Substitutions in a minibinder designed against GrpE

Target, protein GrpE from Pseudomonadota: MAEERRVDPEQQGGATPAGPGAGAPQKGGPDPTAGRKQGPAGKFAAGVGGKAQHRVAADSLELEKLRAEVEHLRNQLRLAVADSKNLRRLVQKEVEEAKTLSISDFVRDLIASCDNLEASLKNLSDDDNVHTGVKMTWDGLMSTLSSHGVSRVSPLGEQFDPRFHKAVTQAVDDSKPAGTVLEVVQAGYIIQTKVLRPALVIVSKTSSEQG

Starting binder, 72 residues: PSEAERIREELRRGLREARREASSARDFEERAIEALMRVLAKYPNPPHGELRPIVDEYMAKMREVANEIRNQ

This is the structural model for those sequences.
Amino acid sequence: MAEERRVDPEQQGGATPAGPGAGAPQKGGPDPTAGRKQGPAGKFAAGVGGKAQHRVAADSLELEKLRAEVEHLRNQLRLAVADSKNLRRLVQKEVEEAKTLSISDFVRDLIASCDNLEASLKNLSDDDNVHTGVKMTWDGLMSTLSSHGVSRVSPLGEQFDPRFHKAVTQAVDDSKPAGTVLEVVQAGYIIQTKVLRPALVIVSKTSSEQG
Amino acid sequence: PSEAERIREELRRGLREARREASSARDFEERAIEALMRVLAKYPNPPHGELRPIVDEYMAKMREVANEIRNQ
Repeated sequence: MAEERRVDPEQQGGATPAGPGAGAPQKGGPDPTAGRKQGPAGKFAAGVGGKAQHRVAADSLELEKLRAEVEHLRNQLRLAVADSKNLRRLVQKEVEEAKTLSISDFVRDLIASCDNLEASLKNLSDDDNVHTGVKMTWDGLMSTLSSHGVSRVSPLGEQFDPRFHKAVTQAVDDSKPAGTVLEVVQAGYIIQTKVLRPALVIVSKTSSEQG
Repeated sequence: PSEAERIREELRRGLREARREASSARDFEERAIEALMRVLAKYPNPPHGELRPIVDEYMAKMREVANEIRNQ
């Protein structure tokens, strides 16, 4: 094994040389032992040395081929493991996204009840026991929605953001920078990054922008 | 009639049309919001203080009608 060769990994002929070499050669019994010596006087010594040396070279070539095959298979396994890990990561991401999005239609339907509950809070006196109970229910509902990735968007006083807000109209208000949300007509809702419903807002403009 | 009265009357008409044409409560709400935007576009410069009660009344009525549709 004095020579270490790199076998081309792309050479995938599928042939793996077995221990007894290829073909139908006539030989006086292959012997993997290379060490049988005889006295220096006879052809036996030369003949045995010659066969032992040829068998060592053949075994050396076979070992080199097997080492290359093992290394090729190890590299293929390494790549396959890496591909499997990448695929598993992608599938896990898709599963989590699908779980969140699977409730989107349900939440979209639930939003109207959230709107009605909020309107009821506005119509109840703050010192009424019914208001306290409805407020606790509202807080619990918002907390539950938040734990499933649903966020309420009520951007009063913030800058208008067309990704999450829809302007119903503009109104003149020179006391605010242009594009400030003056009123939240209807709260919006998002699930993760998906907009279920934009917030309906009235947005400021300056008197100089519209006359 | 005042500008506010004209806006309210146009909004009432828009809401009736939205209810007549809607196939569901959600469809009604979408149509009602479109009607609100369409009517308000005709009146481009009212101060916010004049708009607020008109819009709040409209949204409350829209929710009431949507609940009626849902409960049918």

The site combined a helical stretch of the target, from Arg108 to Ala119, with strands and loops between Lys166 and Lys205. The binder's second helix lay against target Arg108, Asp109, Lys166, Val168, Thr169 and Leu200, and the following loop reached Lys205. Its third helix ran from target Ala171 past Glu183, Val185 and Gln186 to Asn116. All structures and outcomes here were predicted by computer, and none was tested experimentally.

Round 1 changed glutamate 29 to arginine, proline 44 to lysine and methionine 62 to lysine, and the design ranked worse. Binder Arg29 sat more closely against target Ala112, loop position 44 kept its backbone hydrogen bond to target Lys205, and position 62 still only grazed target Gln186. These contacts did not explain the decline.

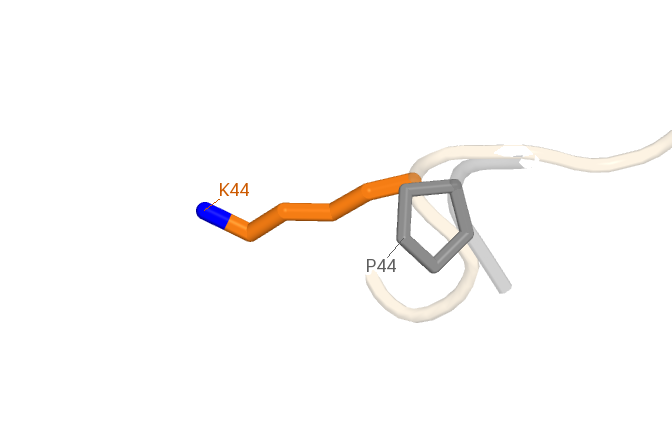
Proline 44 to lysine, with the old side chain gray and the new one orange; target residues, blue in the close-ups, are too distant to appear here. Here and below, any dashes link polar atoms that lie close in one sampled model; the description keeps to bonds found in a majority of the models.

In round 2, leucine 51 to valine and arginine 52 to lysine, both in the third helix, ranked better and were kept. Binder Val51 touched the target only lightly, as leucine had, while Lys52 retained the salt bridge to target Glu183 and also packed against it. Binder Pro46 gained a backbone hydrogen bond with target Val172, though His48 lost its packing on target Ile202. The shorter side chains may have let the loop settle against the target.

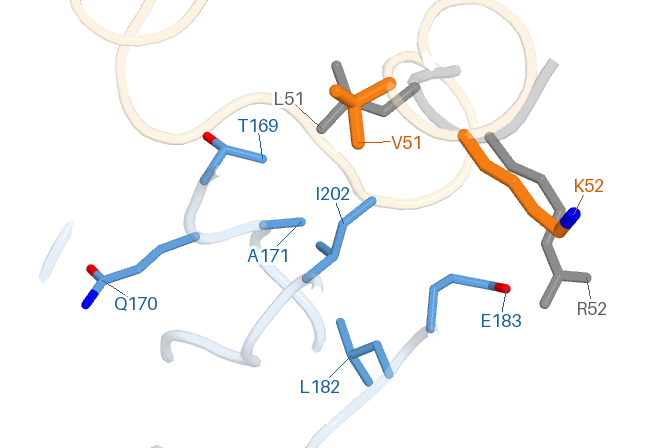
Leucine 51 to valine and arginine 52 to lysine, with target Thr169, Ala171, Glu183 and Ile202.

Round 3, histidine 48 to lysine with lysine 52 to arginine, left the ranking about level and was not adopted. Binder His48 had packed on target Leu182 and shared a backbone hydrogen bond with Val172, whereas lysine made no lasting contact. Arg52 preserved the salt bridge. Binder Pro46 lost its bond to Val172, but new contacts from Leu40 to target Val168 and from Pro44 to target Lys205 may have compensated.

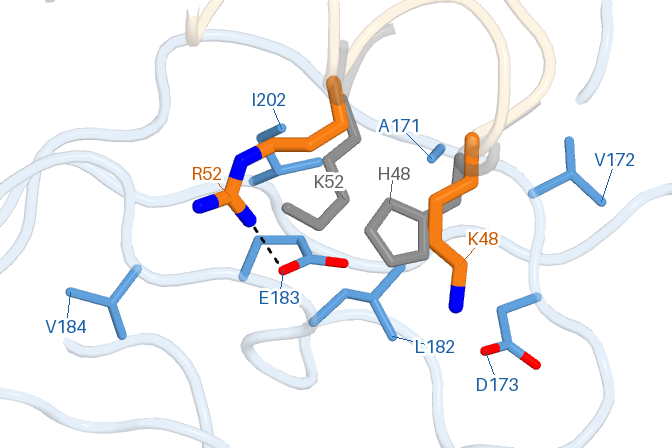
Histidine 48 to lysine and lysine 52 to arginine, with target Val172, Leu182 and Glu183.

Histidine 48 to glutamine, again with lysine 52 to arginine, also ranked about the same in round 4 and was set aside. Binder Gln48 rested on target Ala171 and hydrogen-bonded to the Val172 backbone, and the surrounding contacts shifted as in round 3. Either positive residue at position 52 appeared able to pair with target Glu183.

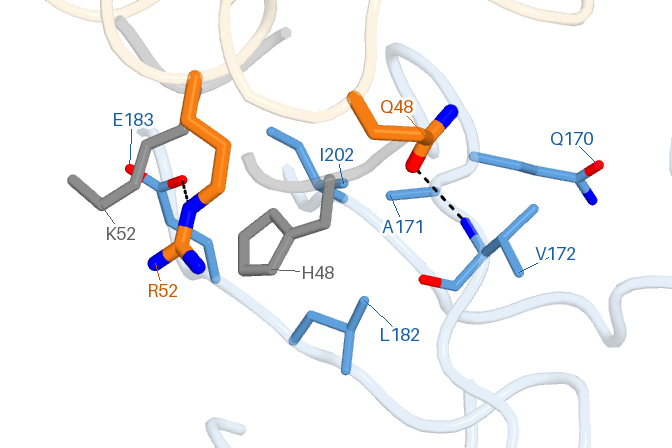
Histidine 48 to glutamine and lysine 52 to arginine, with the old binder laid onto the new pose beside target Ala171, Val172 and Glu183.

Round 5 changed arginine 26 to leucine and leucine 40 to lysine in the second helix, and ranked far worse. Position 26 lost its salt bridge to target Asp109 and its packing on Arg108. Binder Lys40 still lay against target Thr169, but put a charge where a nonpolar side chain had been. Either change could have been responsible.

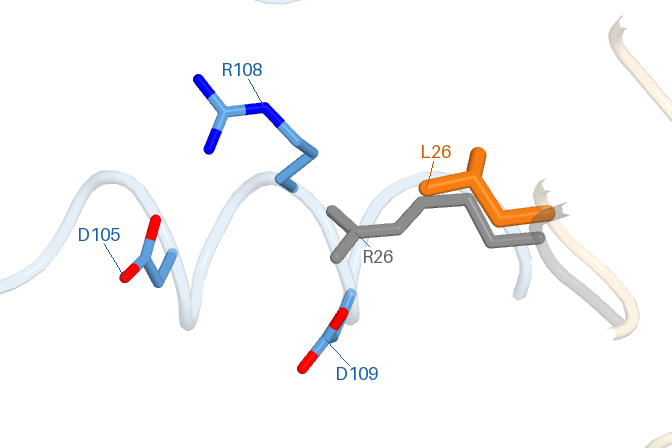
Arginine 26 to leucine, with target Asp105, Arg108 and Asp109.

In round 6, methionine 37 to lysine alone ranked far worse. Binder Met37 had packed against target Lys166 and Val168, and the variant could not be placed on the target with confidence. A positive charge probably fitted poorly between another lysine and a nonpolar valine.

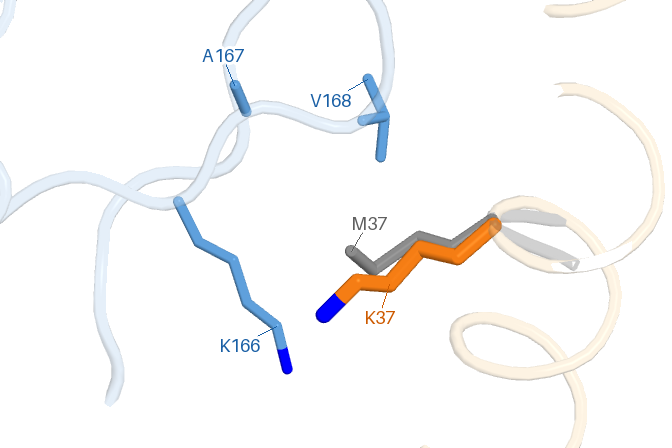
Methionine 37 to lysine, laid onto the earlier pose beside target Lys166, Ala167 and Val168.

Aspartate 56 to leucine ranked better in round 7 and joined the best design so far. Neither side chain held a steady contact with the target, but neighbouring binder Val55 gained packing on target Ile202. Asp56 had been near target Glu183 in the starting design, so removing its negative charge may have helped. Leucine also favors a helix more than aspartate does.

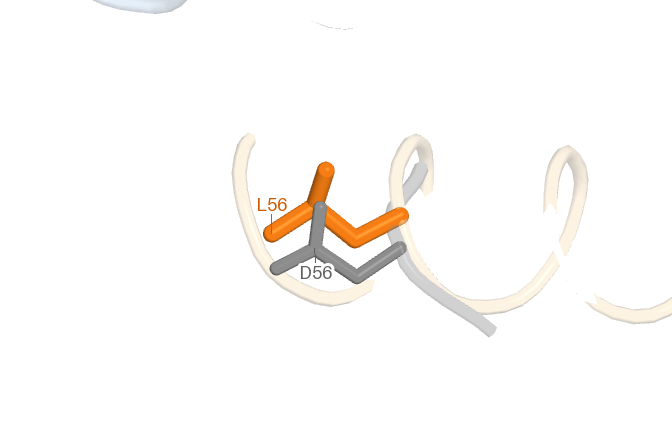
Aspartate 56 to leucine, with no target residue near enough to be drawn.

Round 8 changed histidine 48 to phenylalanine, and the design ranked far worse. No reliable binding arrangement was predicted, so there were no new contacts to compare with those of histidine at target Val172 and Leu182. The cause remained unclear.

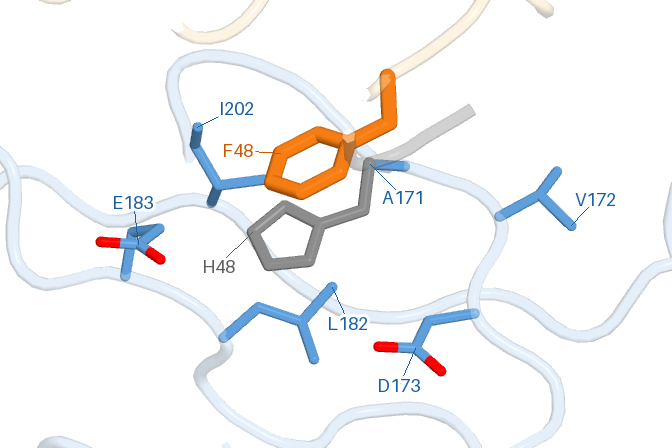
Histidine 48 to phenylalanine, laid onto the earlier pose beside target Ala171, Val172, Leu182 and Ile202.

Round 9 combined leucine 40 to isoleucine, valine 55 to leucine and methionine 59 to tyrosine, and also ranked far worse. The original residues had packed on target Thr169, on Val185 and Ile202, and on Val185 and Gln186, respectively. The variant's placement was uncertain. Reshaping these packing residues together may have spoiled the fit, but no single substitution could be blamed.

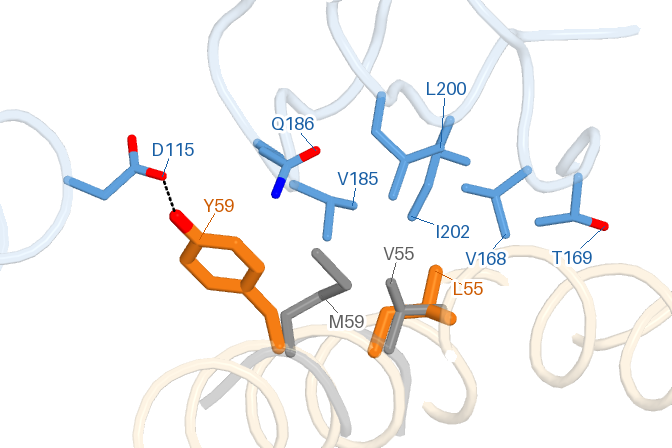
Methionine 59 to tyrosine and valine 55 to leucine, with target Val185, Gln186, Leu200 and Ile202.

Asparagine 67 to aspartate with arginine 70 to isoleucine, near the end of the third helix, ranked worse in round 10. Binder Asp67 kept the hydrogen bond to target Asn116, while position 70 lost a marginal contact with Ala112. The pair made the binder more negative near target Asp115, which may have been unfavorable.

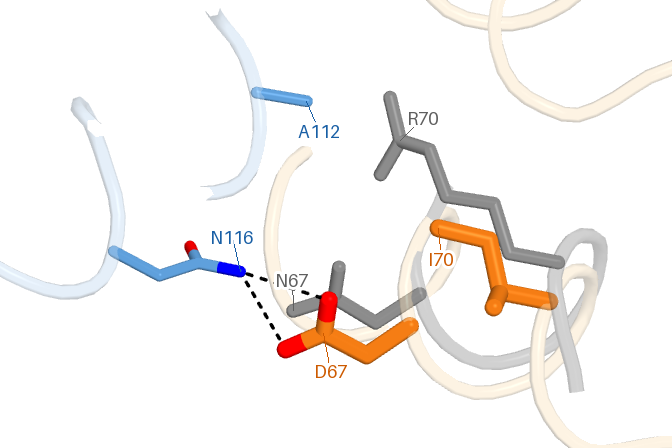
Asparagine 67 to aspartate and arginine 70 to isoleucine, with target Ala112 and Asn116.

In round 11, leucine 40 to methionine and lysine 52 to glutamate ranked far worse. Binder Leu40 had packed on target Thr169 and Lys52 had paired with Glu183, and without them the complex was not confidently predicted. Glutamate would be expected to repel Glu183, although its effect was not separated from that of the methionine.

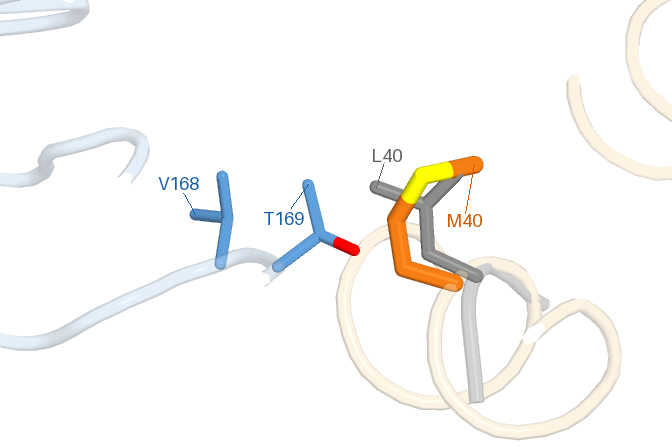
Leucine 40 to methionine, laid onto the earlier pose beside target Val168 and Thr169.

Round 12 changed methionine 37 to alanine, leucine 40 to aspartate and valine 55 to phenylalanine, and ranked far worse. Again no dependable pose emerged. The substitutions removed bulk beside target Val168, placed a charge beside Thr169 and put a large ring where valine had met Val185 and Ile202. Any of these could have disrupted the nonpolar packing.

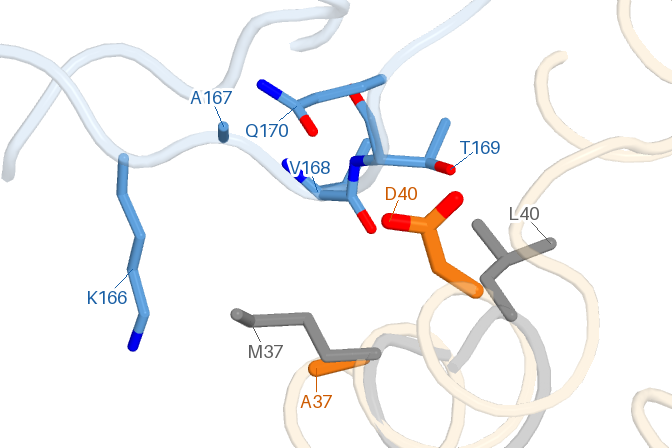
Leucine 40 to aspartate and methionine 37 to alanine, laid onto the earlier pose beside target Lys166, Val168 and Thr169.

Asparagine 67 to threonine with arginine 70 to methionine made little difference to the ranking in round 13 and was not kept. Binder Thr67 maintained the hydrogen bond to target Asn116, and Met70 brushed Ala112 as arginine had. Set beside round 10, this suggested that position 67 accepted a neutral polar residue and that position 70 did not need its charge.

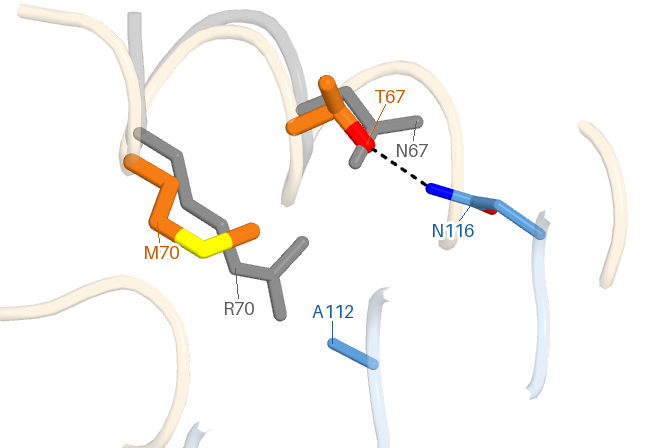
Asparagine 67 to threonine and arginine 70 to methionine, with target Ala112 and Asn116.

Round 14 changed histidine 48 to phenylalanine, glutamate 50 to glutamine and methionine 59 to tyrosine, and ranked better, so all three were carried forward. Binder Phe48 kept the backbone bond with target Val172 and extended its packing from Leu182 to Ala171, Glu183 and Ile202, a largely nonpolar patch suited to an aromatic ring. Binder Tyr59 preserved the packing on target Val185 and Gln186 and added a hydrogen bond to Gln186. Position 50 stayed out of steady contact.

Nearby, binder Leu56 now packed on target Glu183, where Lys52 retained only its salt bridge, and binder Arg63 gained a hydrogen bond to target Asn116. Phe48 had ranked far worse alone, and Tyr59 had been part of the far worse variant in round 9, so the gain appeared to depend on the combination.

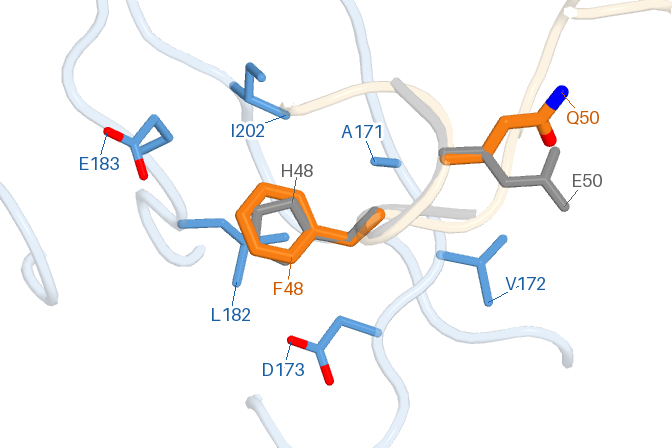
Histidine 48 to phenylalanine and glutamate 50 to glutamine, with target Ala171, Val172, Leu182, Glu183 and Ile202.

In round 15, methionine 37 to lysine, proline 46 to alanine and phenylalanine 48 to glutamate ranked worse. Binder Lys37 packed where methionine had, but close to the like charge of target Lys166, which formed a salt bridge with binder Glu34. Ala46 lost the backbone bond to target Val172. Glu48 kept only the packing on target Leu182 and approached negatively charged Asp173. Charge repulsion and lost contacts probably both contributed.

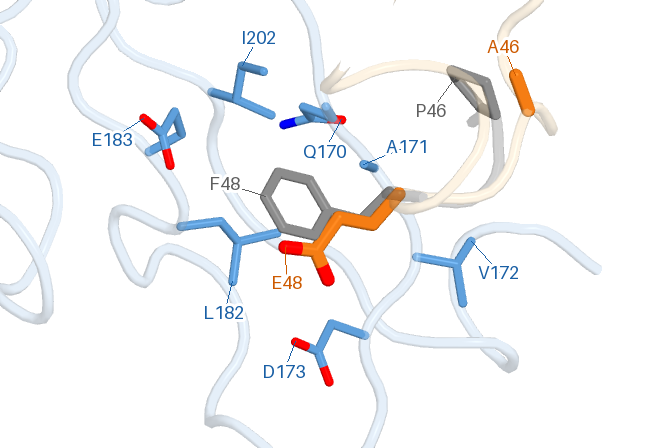
Phenylalanine 48 to glutamate and proline 46 to alanine, with target Ala171, Val172, Asp173 and Leu182.

Arginine 26 to glutamine ranked about the same in round 16 and was not adopted. Binder Gln26 gave up the salt bridge to target Asp109 and only skimmed Arg108. Relief from repulsion with Arg108 may have offset that loss. The salt bridge thus seemed dispensable, which pointed toward Lys40 as the problem in round 5 without proving it.

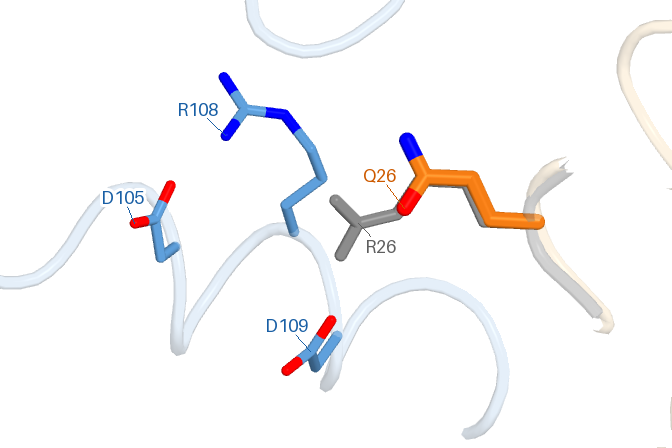
Arginine 26 to glutamine, with target Asp105, Arg108 and Asp109.

The best design overall came from round 14. It carried Phe48, Gln50, Val51, Lys52, Leu56 and Tyr59, had a confidently predicted interface and ranked far better than the start.

Final binder: PSEAERIREELRRGLREARREASSARDFEERAIEALMRVLAKYPNPPFGQVKPIVLEYYAKMREVANEIRNQ

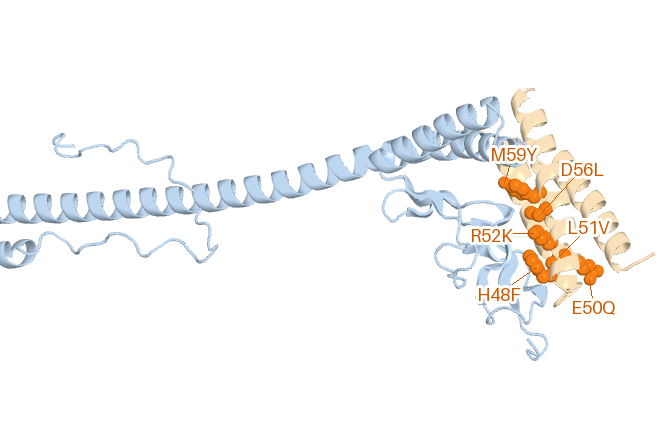
The final complex, with the target pale blue, the binder pale orange and the side chains that differ from the start as orange spheres.

Overall, the predictions favored nonpolar packing on the target's strands and adjoining loop. Binder Ile33, Leu36, Met37 and Leu40 covered target Leu200, Val168 and Thr169, while compact valines at 51 and 55 met Thr169, Val185 and Ile202. Phe48 against target Leu182 and Ile202 was favored when accompanied by Gln50 and Tyr59, the latter bonding to target Gln186. The preferred designs also had lysine or arginine at 52 and leucine at 56 near target Glu183, backbone bonds from 46 and 48 to Val172, and a neutral polar residue at 67 for Asn116. Positions 26 and 70 tolerated some change.

The predictions disfavored lysine at binder position 37 beside target Lys166. They also went against variants that replaced Leu40, enlarged Val55 or placed acidic residues at 48, 52 or 67, although those substitutions were only tested alongside others.